Scientist: The target is an aspartyl protease from Planctomycetota, possibly just one domain of it: MAADILEPTRGAKVGRVVVRVNVENYADIERAEAGEIPAEKVRRVAVDALIDSGAAYFCLPKSLIDRLGLRFRKKKETKTVAGAMDLGIYAAARIEVQGRDCVTEVMELPEGRQCLLGQVPLELMDWWIDANNQRLVGNPEHGGEWMAEAF

The starting design is an 80-residue minibinder: QLDIDDPEDFKLAKATIETAYRNHKKADKSKNKEIREAYSELYELMDKGDKDAVKKFIKKSGNSTDTSLGRLLKRLFKKN

Predicted starting complex, target first:
Amino acid sequence: MAADILEPTRGAKVGRVVVRVNVENYADIERAEAGEIPAEKVRRVAVDALIDSGAAYFCLPKSLIDRLGLRFRKKKETKTVAGAMDLGIYAAARIEVQGRDCVTEVMELPEGRQCLLGQVPLELMDWWIDANNQRLVGNPEHGGEWMAEAF
Amino acid sequence: QLDIDDPEDFKLAKATIETAYRNHKKADKSKNKEIREAYSELYELMDKGDKDAVKKFIKKSGNSTDTSLGRLLKRLFKKN
């Protein structure tokens, strides 16, 4: 491979990866599959989420959690920029990113905060962070997508 | 973190692992046999309801954070 001196790491270009996440209430999916509700009654939203390797969970503000109808599981003491807070953990959401999906827990965020996609859902969907090109790619340890090859 | 001994958490864990297994079945099969087989084994144990075997699998596999599966299991499940 010829050296590519045009591939410098820049803070501004390496920083943020934002992806569209389609979110559904998993209990609604199960009820629809069982014929208990029509498929169009499955509660769903689409959000843009910032990839955050420092977070474990998929994170949504409470208003979206309520609109989705996700069920409360527990409180978790969580460090935020505003200090320590007890934030709710909810389940179960099915989320889909770029054609892969998982069933996962969701952590509550204070209102107005950017939705986050943390490490558990990324590992479940086998996504790898390509920060230099601001995208998610298939995990090269498992074959990945073409972009995981010999660059 | 999910507690295998809690019936609600076990149901969620099974659904979660099933979706991870499905994702690995869709990937390039020439390079992911080991991880695909590991997820299949874990899901089969969960489907049987063999909670002791599931906990053993999670403990054994979660001891290694060098693999995607080990990292996932350590983050996803409560230690016992």

Where does it sit?

Colleague: Binder helix 1 lies along the target strand from Asp101 to Thr104 and against target Leu124. The following loop reaches target His142 and Gly143, while binder helix 4 meets the target helix spanning Gln119 to Leu124. All structures and outcomes here are computed predictions, not measurements.

Scientist: The first round is Gln1His+Ala15Gly. The binder's Gln1 only grazes the target, and Ala15, in helix 1, rests against target Tyr26 and Val103. What happens?

Colleague: Predicted binding is far weaker, and the binder cannot be placed reliably. Glycine may cost both packing and helix stability, though the two substitutions cannot be separated.

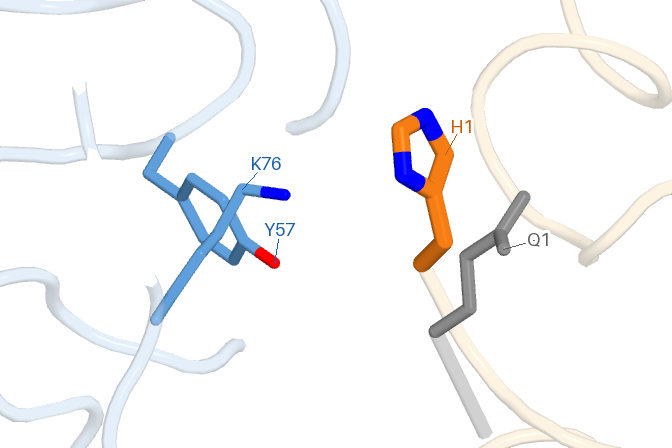
Gln1His near target Tyr57 and Lys76, with the old side chain gray, the new one orange and target residues blue. Dashes in these pictures mark polar contacts in a single prediction; the text follows the consensus of the predictions, so the two can differ.

Scientist: What about Thr16Tyr+Thr19Leu? Both helix 1 threonines hydrogen-bond to the backbone of target Val103. Thr16 also touches target Leu124, and Thr19 lies against target Cys102 and Val103.

Colleague: The pair is computed to be very unfavorable, with no dependable bound arrangement. Larger side chains probably crowd the strand and give up the hydrogen bonds that the short threonines make.

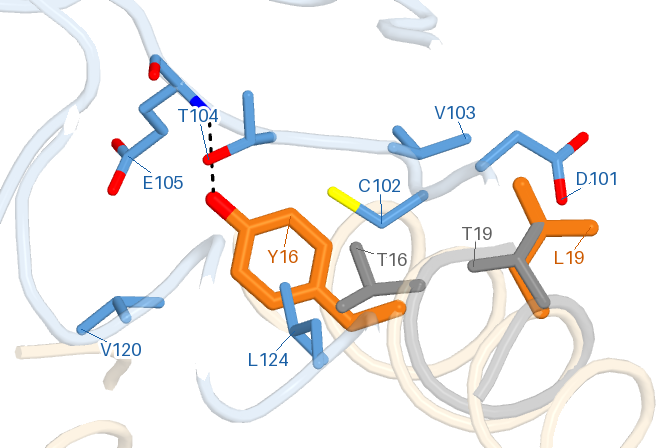
Thr16Tyr+Thr19Leu beside target Cys102, Val103 and Leu124.

Scientist: And Thr16Asp+Leu72Ile? That changes the same threonine, plus a helix 4 leucine touching target Val120, Glu123 and Leu124.

Colleague: It is predicted to bind far worse. Ile72 keeps those neighbors, and Asp16 still touches target Leu124 but loses the backbone hydrogen bond. A carboxylate cannot donate that bond and is costly to bury, which may explain the result.

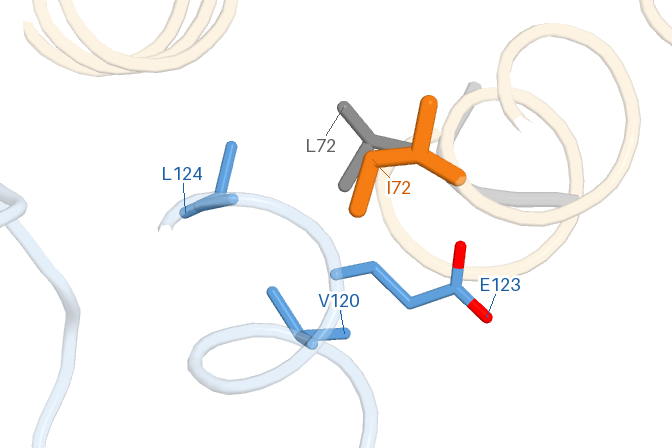
Leu72Ile among target Val120, Glu123 and Leu124.

Scientist: Next is Lys29Asn, at a binder loop position with no lasting target contact.

Colleague: The modelled interface improves, making this the running best. Asn29 only brushes target His142, Gly143 and Glu145, but binder Lys31 now leans on that histidine, and binder Leu72 gains a backbone hydrogen bond to target Glu123. Helix 1 loses some contacts. Perhaps asparagine lets the loop settle more comfortably against the target.

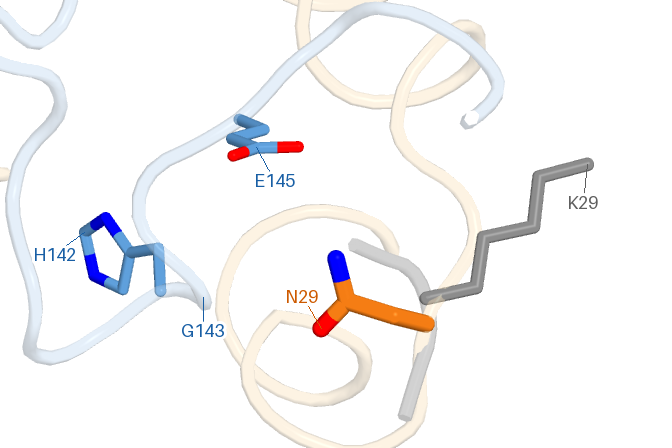
Lys29Asn near target His142, Gly143 and Glu145.

Scientist: On that background, how does Thr16Ser+Ala27Arg do? Thr16 still contacts target Val103 and Leu124, and Ala27, in the loop, touches target Trp146.

Colleague: Predicted binding is stronger, so both join Asn29 in the running best. Ser16 preserves threonine's hydrogen bond and packing. Arg27 forms a salt bridge with target Asp126 and lies against target Arg100 despite their like charges. Binder Ala15 and Ala20 gain packing on target Val103 and Leu124, respectively. A closer helix fit, the salt bridge, or both could be responsible.

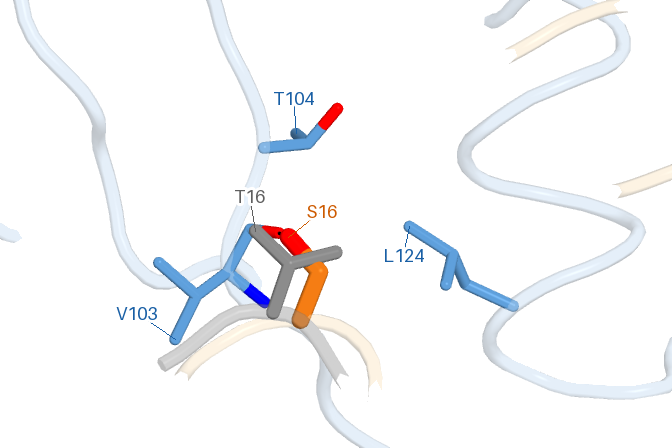
Thr16Ser beside target Val103, Thr104 and Leu124.

Scientist: Then Asp9Asn+Arg22Lys, both in helix 1? Asp9 pairs with target Arg73 but sits near the like-charged target Glu105. Arg22 hardly reaches target Asp101.

Colleague: Predicted binding is essentially unchanged, and the running best stays. Asn9 hydrogen-bonds to target Arg73, while Lys22 has no stable partner. A neutral polar group seems an adequate replacement for the charge at position 9.

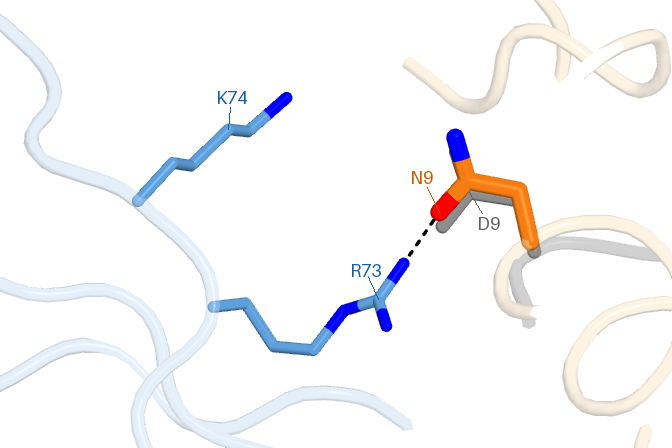
Asp9Asn near target Arg73 and Lys74.

Scientist: What of Arg22Pro+Asp28Gln? Arg22 has only that glancing contact, and Asp28, in the loop, has no steady one.

Colleague: That is expected to hurt badly. Neither new residue engages the target, and binder His24 and Lys31 come away from target His142, as does binder Arg27 from target Arg100. Proline lacks the backbone hydrogen a helix needs, so it probably distorts helix 1 and the loop beyond.

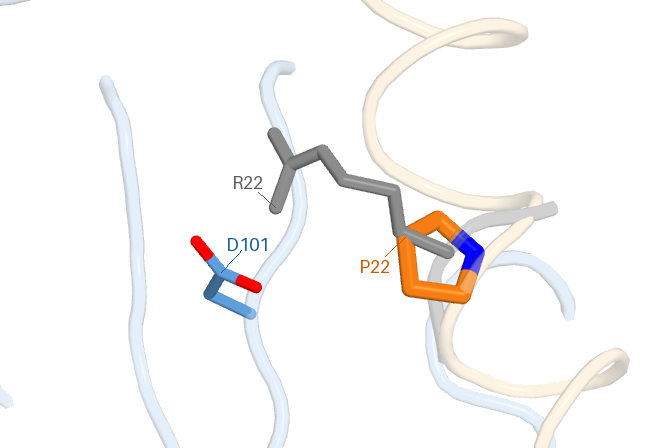
Arg22Pro near target Asp101.

Scientist: How about Asp9Leu+Arg71Met? Asp9 has its salt bridge to target Arg73, and Arg71, in helix 4, now just skims target Glu123.

Colleague: The modelled interface deteriorates sharply. Leu9 touches target Arg73 without any polar interaction, and Met71 remains peripheral. Since asparagine is tolerated, position 9 may need a hydrogen-bond acceptor, although losing Arg71 could also matter.

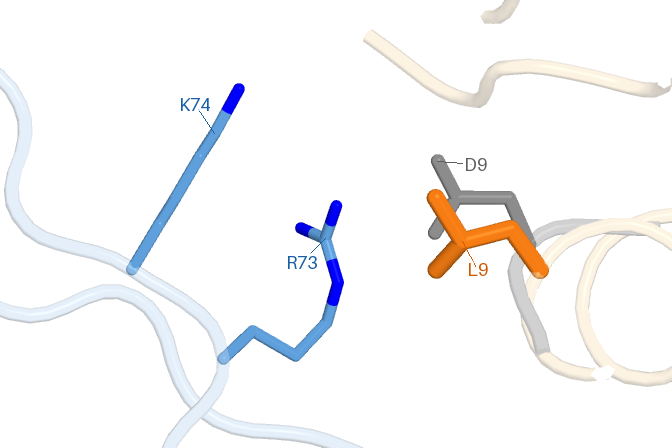
Asp9Leu near target Arg73 and Lys74.

Scientist: And Ser16Asn alone? The serine bonds to the backbone of target Val103 and touches target Leu124.

Colleague: It is predicted to bind much worse. Asn16 keeps both interactions, but binder Ala20 loses target Leu124, and binder Leu2 loses target Glu105. The larger amide plausibly props the helix away, suggesting that size matters here even when the hydrogen bond survives.

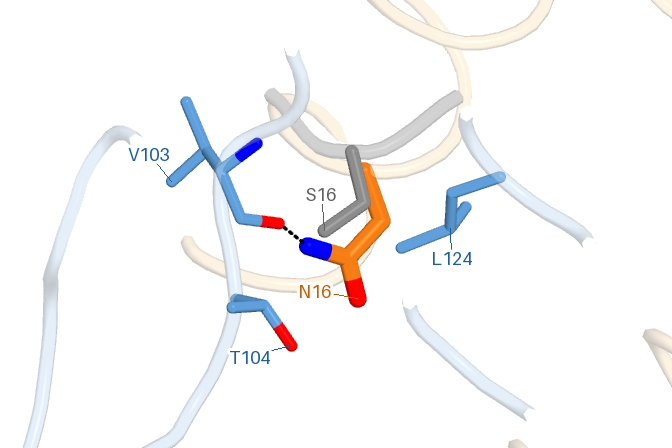
Ser16Asn beside target Val103, Thr104 and Leu124.

Scientist: The next round is His24Ala+Arg27Tyr. His24, late in helix 1, touches target Asp126 and His142, while Arg27 contacts target Asp126 and Arg100.

Colleague: This is computed to be unfavorable. Ala24 no longer holds onto the target, and Tyr27 lies against target Arg100 and Trp146 without the salt bridge. Both positions let go of target Asp126, and aromatic packing apparently does not compensate.

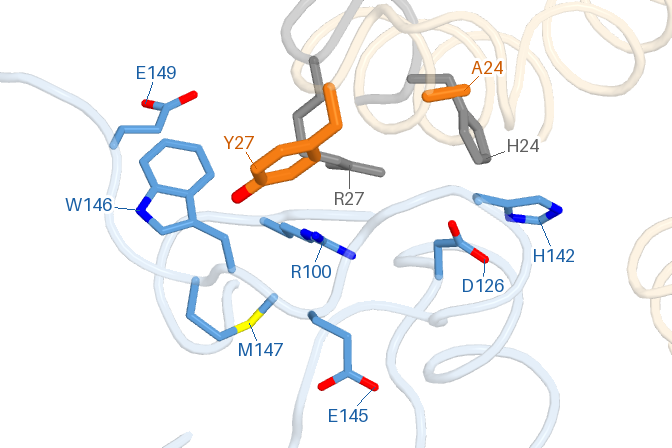
His24Ala+Arg27Tyr among target Arg100, Asp126, His142 and Trp146.

Scientist: What does Ala15Leu+Leu76His do? Ala15 sits against target Tyr26 and Val103, and Leu76, in helix 4, scarcely meets target Val120.

Colleague: Predicted binding is much weaker. Leu15 keeps alanine's neighbors and His76 presses on target Val120, but the binder shifts and its Ser16 loses the hydrogen bond to the strand. Extra bulk at position 15 may displace the helix, though the histidine could contribute.

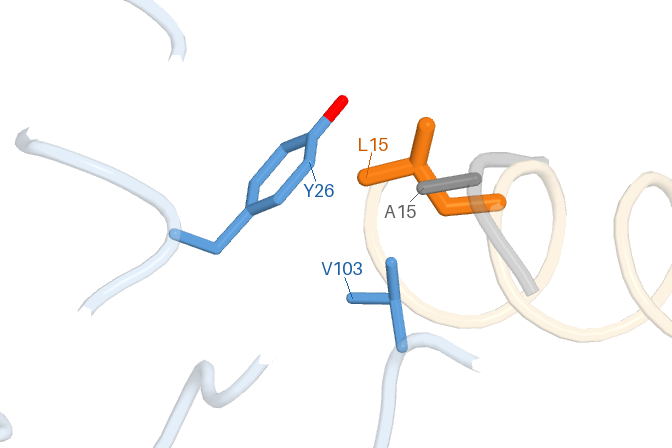
Ala15Leu against target Tyr26 and Val103.

Scientist: And Lys11Met+Asn32His? Lys11, in helix 1, makes a salt bridge with target Glu30, and Asn32, in the loop, touches target His142.

Colleague: The pair is expected to hurt. His32 keeps its contact and adds a hydrogen bond to the backbone of target His142, but Met11 finds no partner, and binder Lys31 leaves target Gly143. The lost salt bridge may outweigh the gains.

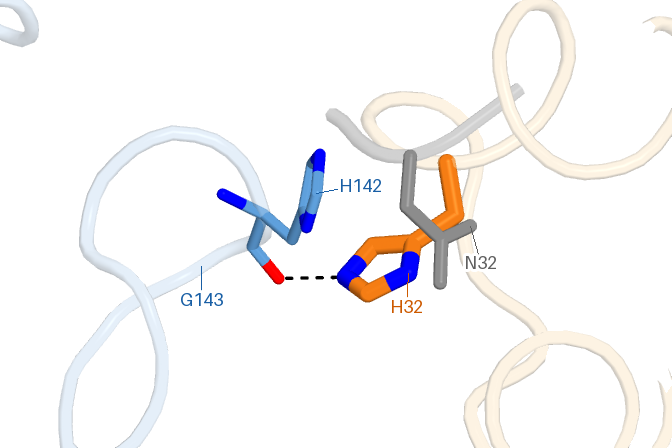
Asn32His beside target His142 and Gly143.

Scientist: What about Gln1Gly? In the running best, this terminal residue has a backbone hydrogen bond with target Tyr57.

Colleague: It is computed to be about neutral and is not kept. Gly1 only grazes target Tyr57 and Lys74, while helix 4 trades some contacts. The glutamine looks dispensable, which points toward Ala15Gly as the trouble in the first round, without proving it.

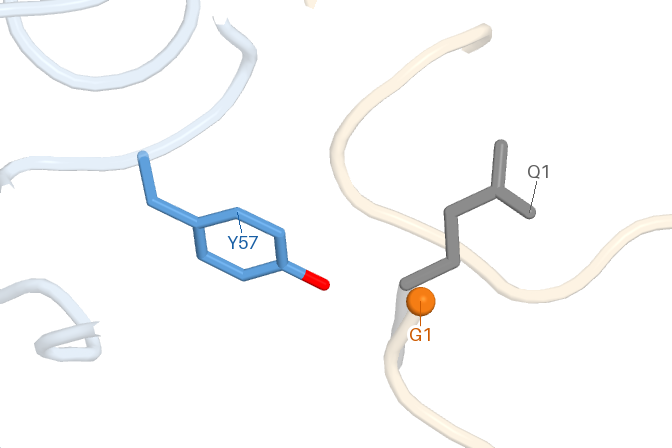
Gln1Gly near target Tyr57.

Scientist: Next comes Leu12Gln+Lys26Ile, both in helix 1. Leu12 lies on target Val103 and Glu105, and Lys26 brushes target Phe151.

Colleague: The modelled interface deteriorates. Gln12 touches target Ala92 instead, Ile26 meets target Arg100, and the binder moves, separating its His24 from target His142. Losing a hydrophobic contact with the strand is a plausible cause, but either substitution could drive the movement.

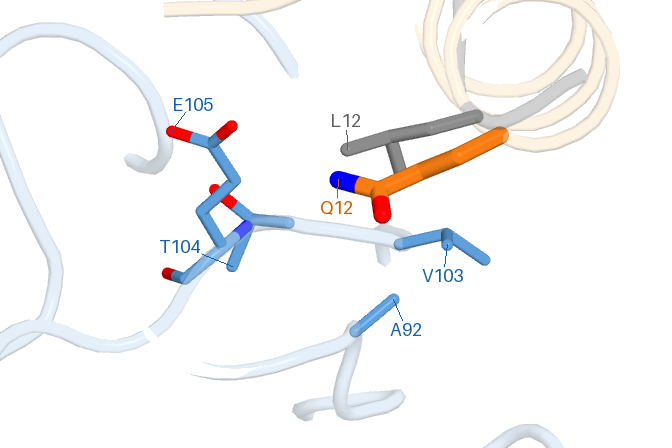
Leu12Gln near target Ala92, Val103 and Glu105.

Scientist: How does Ala15Tyr fare, replacing the methyl group against target Tyr26 and Val103?

Colleague: It is predicted to bind worse. Tyr15 retains both contacts and hydrogen-bonds to target Glu30, which loses its salt bridge with binder Lys11. That looks like a poor trade, and it agrees with the round containing Lys11Met.

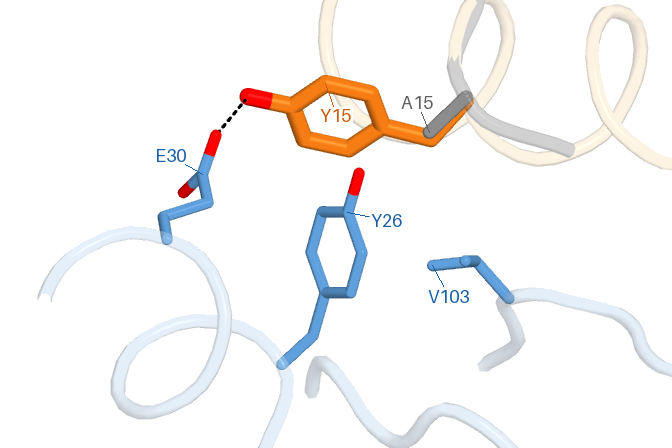
Ala15Tyr among target Tyr26, Glu30 and Val103.

Scientist: And Lys79Leu? That lysine is in the binder's tail, without a persistent target contact.

Colleague: Predicted binding stays about level, so the running best stands. Leu79 makes no lasting contact either, which probably explains it. Binder Arg27 loses its salt bridge with target Asp126, hinting that this bridge is not essential.

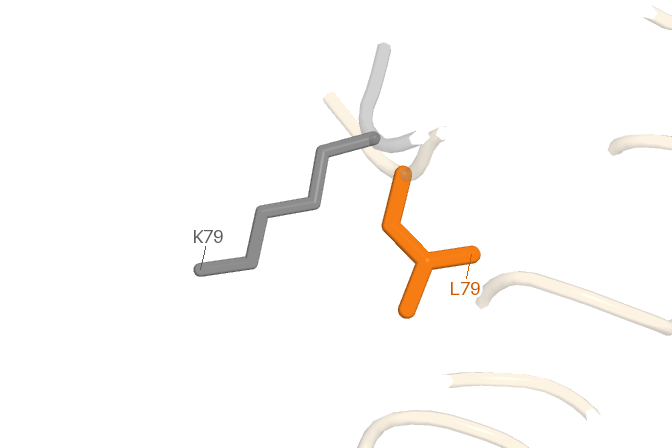
Lys79Leu, with no target residue close enough to draw.

Scientist: What about Arg75Asn? In helix 4, Arg75 lies across target Gln119 and Val120 and pairs with target Glu123.

Colleague: It is expected to make little difference and is not carried forward. Asn75 only skims target Gln119 and Val120, while binder Ser68 picks up a hydrogen bond to target Glu123, possibly offsetting the loss.

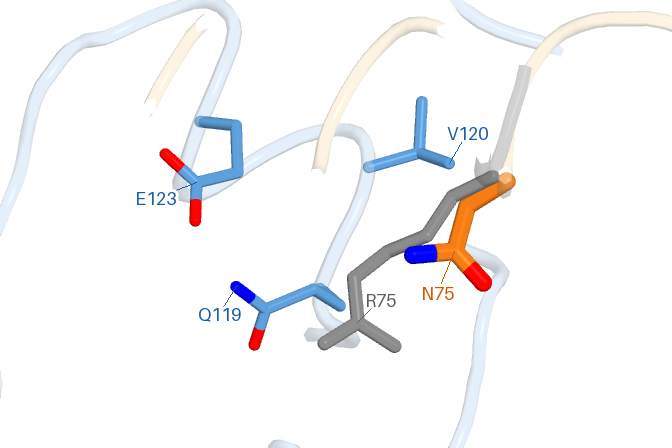
Arg75Asn near target Gln119, Val120 and Glu123.

Scientist: Which design is best overall?

Colleague: The one carrying Thr16Ser+Ala27Arg+Lys29Asn. It is predicted to bind far better than the start, with a confidently modelled interface: QLDIDDPEDFKLAKASIETAYRNHKKRDNSKNKEIREAYSELYELMDKGDKDAVKKFIKKSGNSTDTSLGRLLKRLFKKN

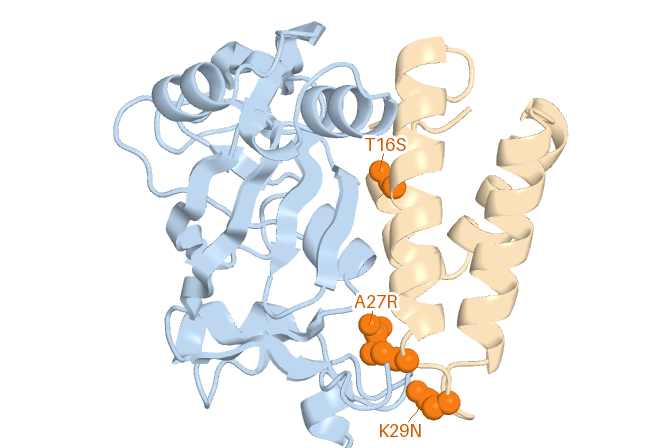
The final complex, with the target pale blue, the binder pale orange and the side chains from Thr16Ser+Ala27Arg+Lys29Asn as orange spheres.

Scientist: So what does this target want from a binder?

Colleague: The predictions favor an unbroken helix lying close against target Asp101 to Val103 and Leu124. On the binder, that means small side chains: alanine at 15 and 20, and a short hydroxyl at 16 to bond with the strand's backbone. Binder Leu12 and Thr19 pack alongside, and binder Asn23 bonds to the same strand.

Around that core, they favor an acidic or amide group at binder position 9 for target Arg73, and lysine at 11 for target Glu30. Binder His24 and Arg27 face target Asp126, and binder Asn29 ends up hydrogen-bonded to the backbone of target His142. Several of these preferences rest on paired substitutions or on contacts alone, so they are less certain. Binder positions 1, 75 and 79 look more forgiving.

The predictions argue against bulk or charge at 16, glycine or large residues at 15, proline within helix 1, and swapping the polar partners of charged target residues for hydrophobic ones.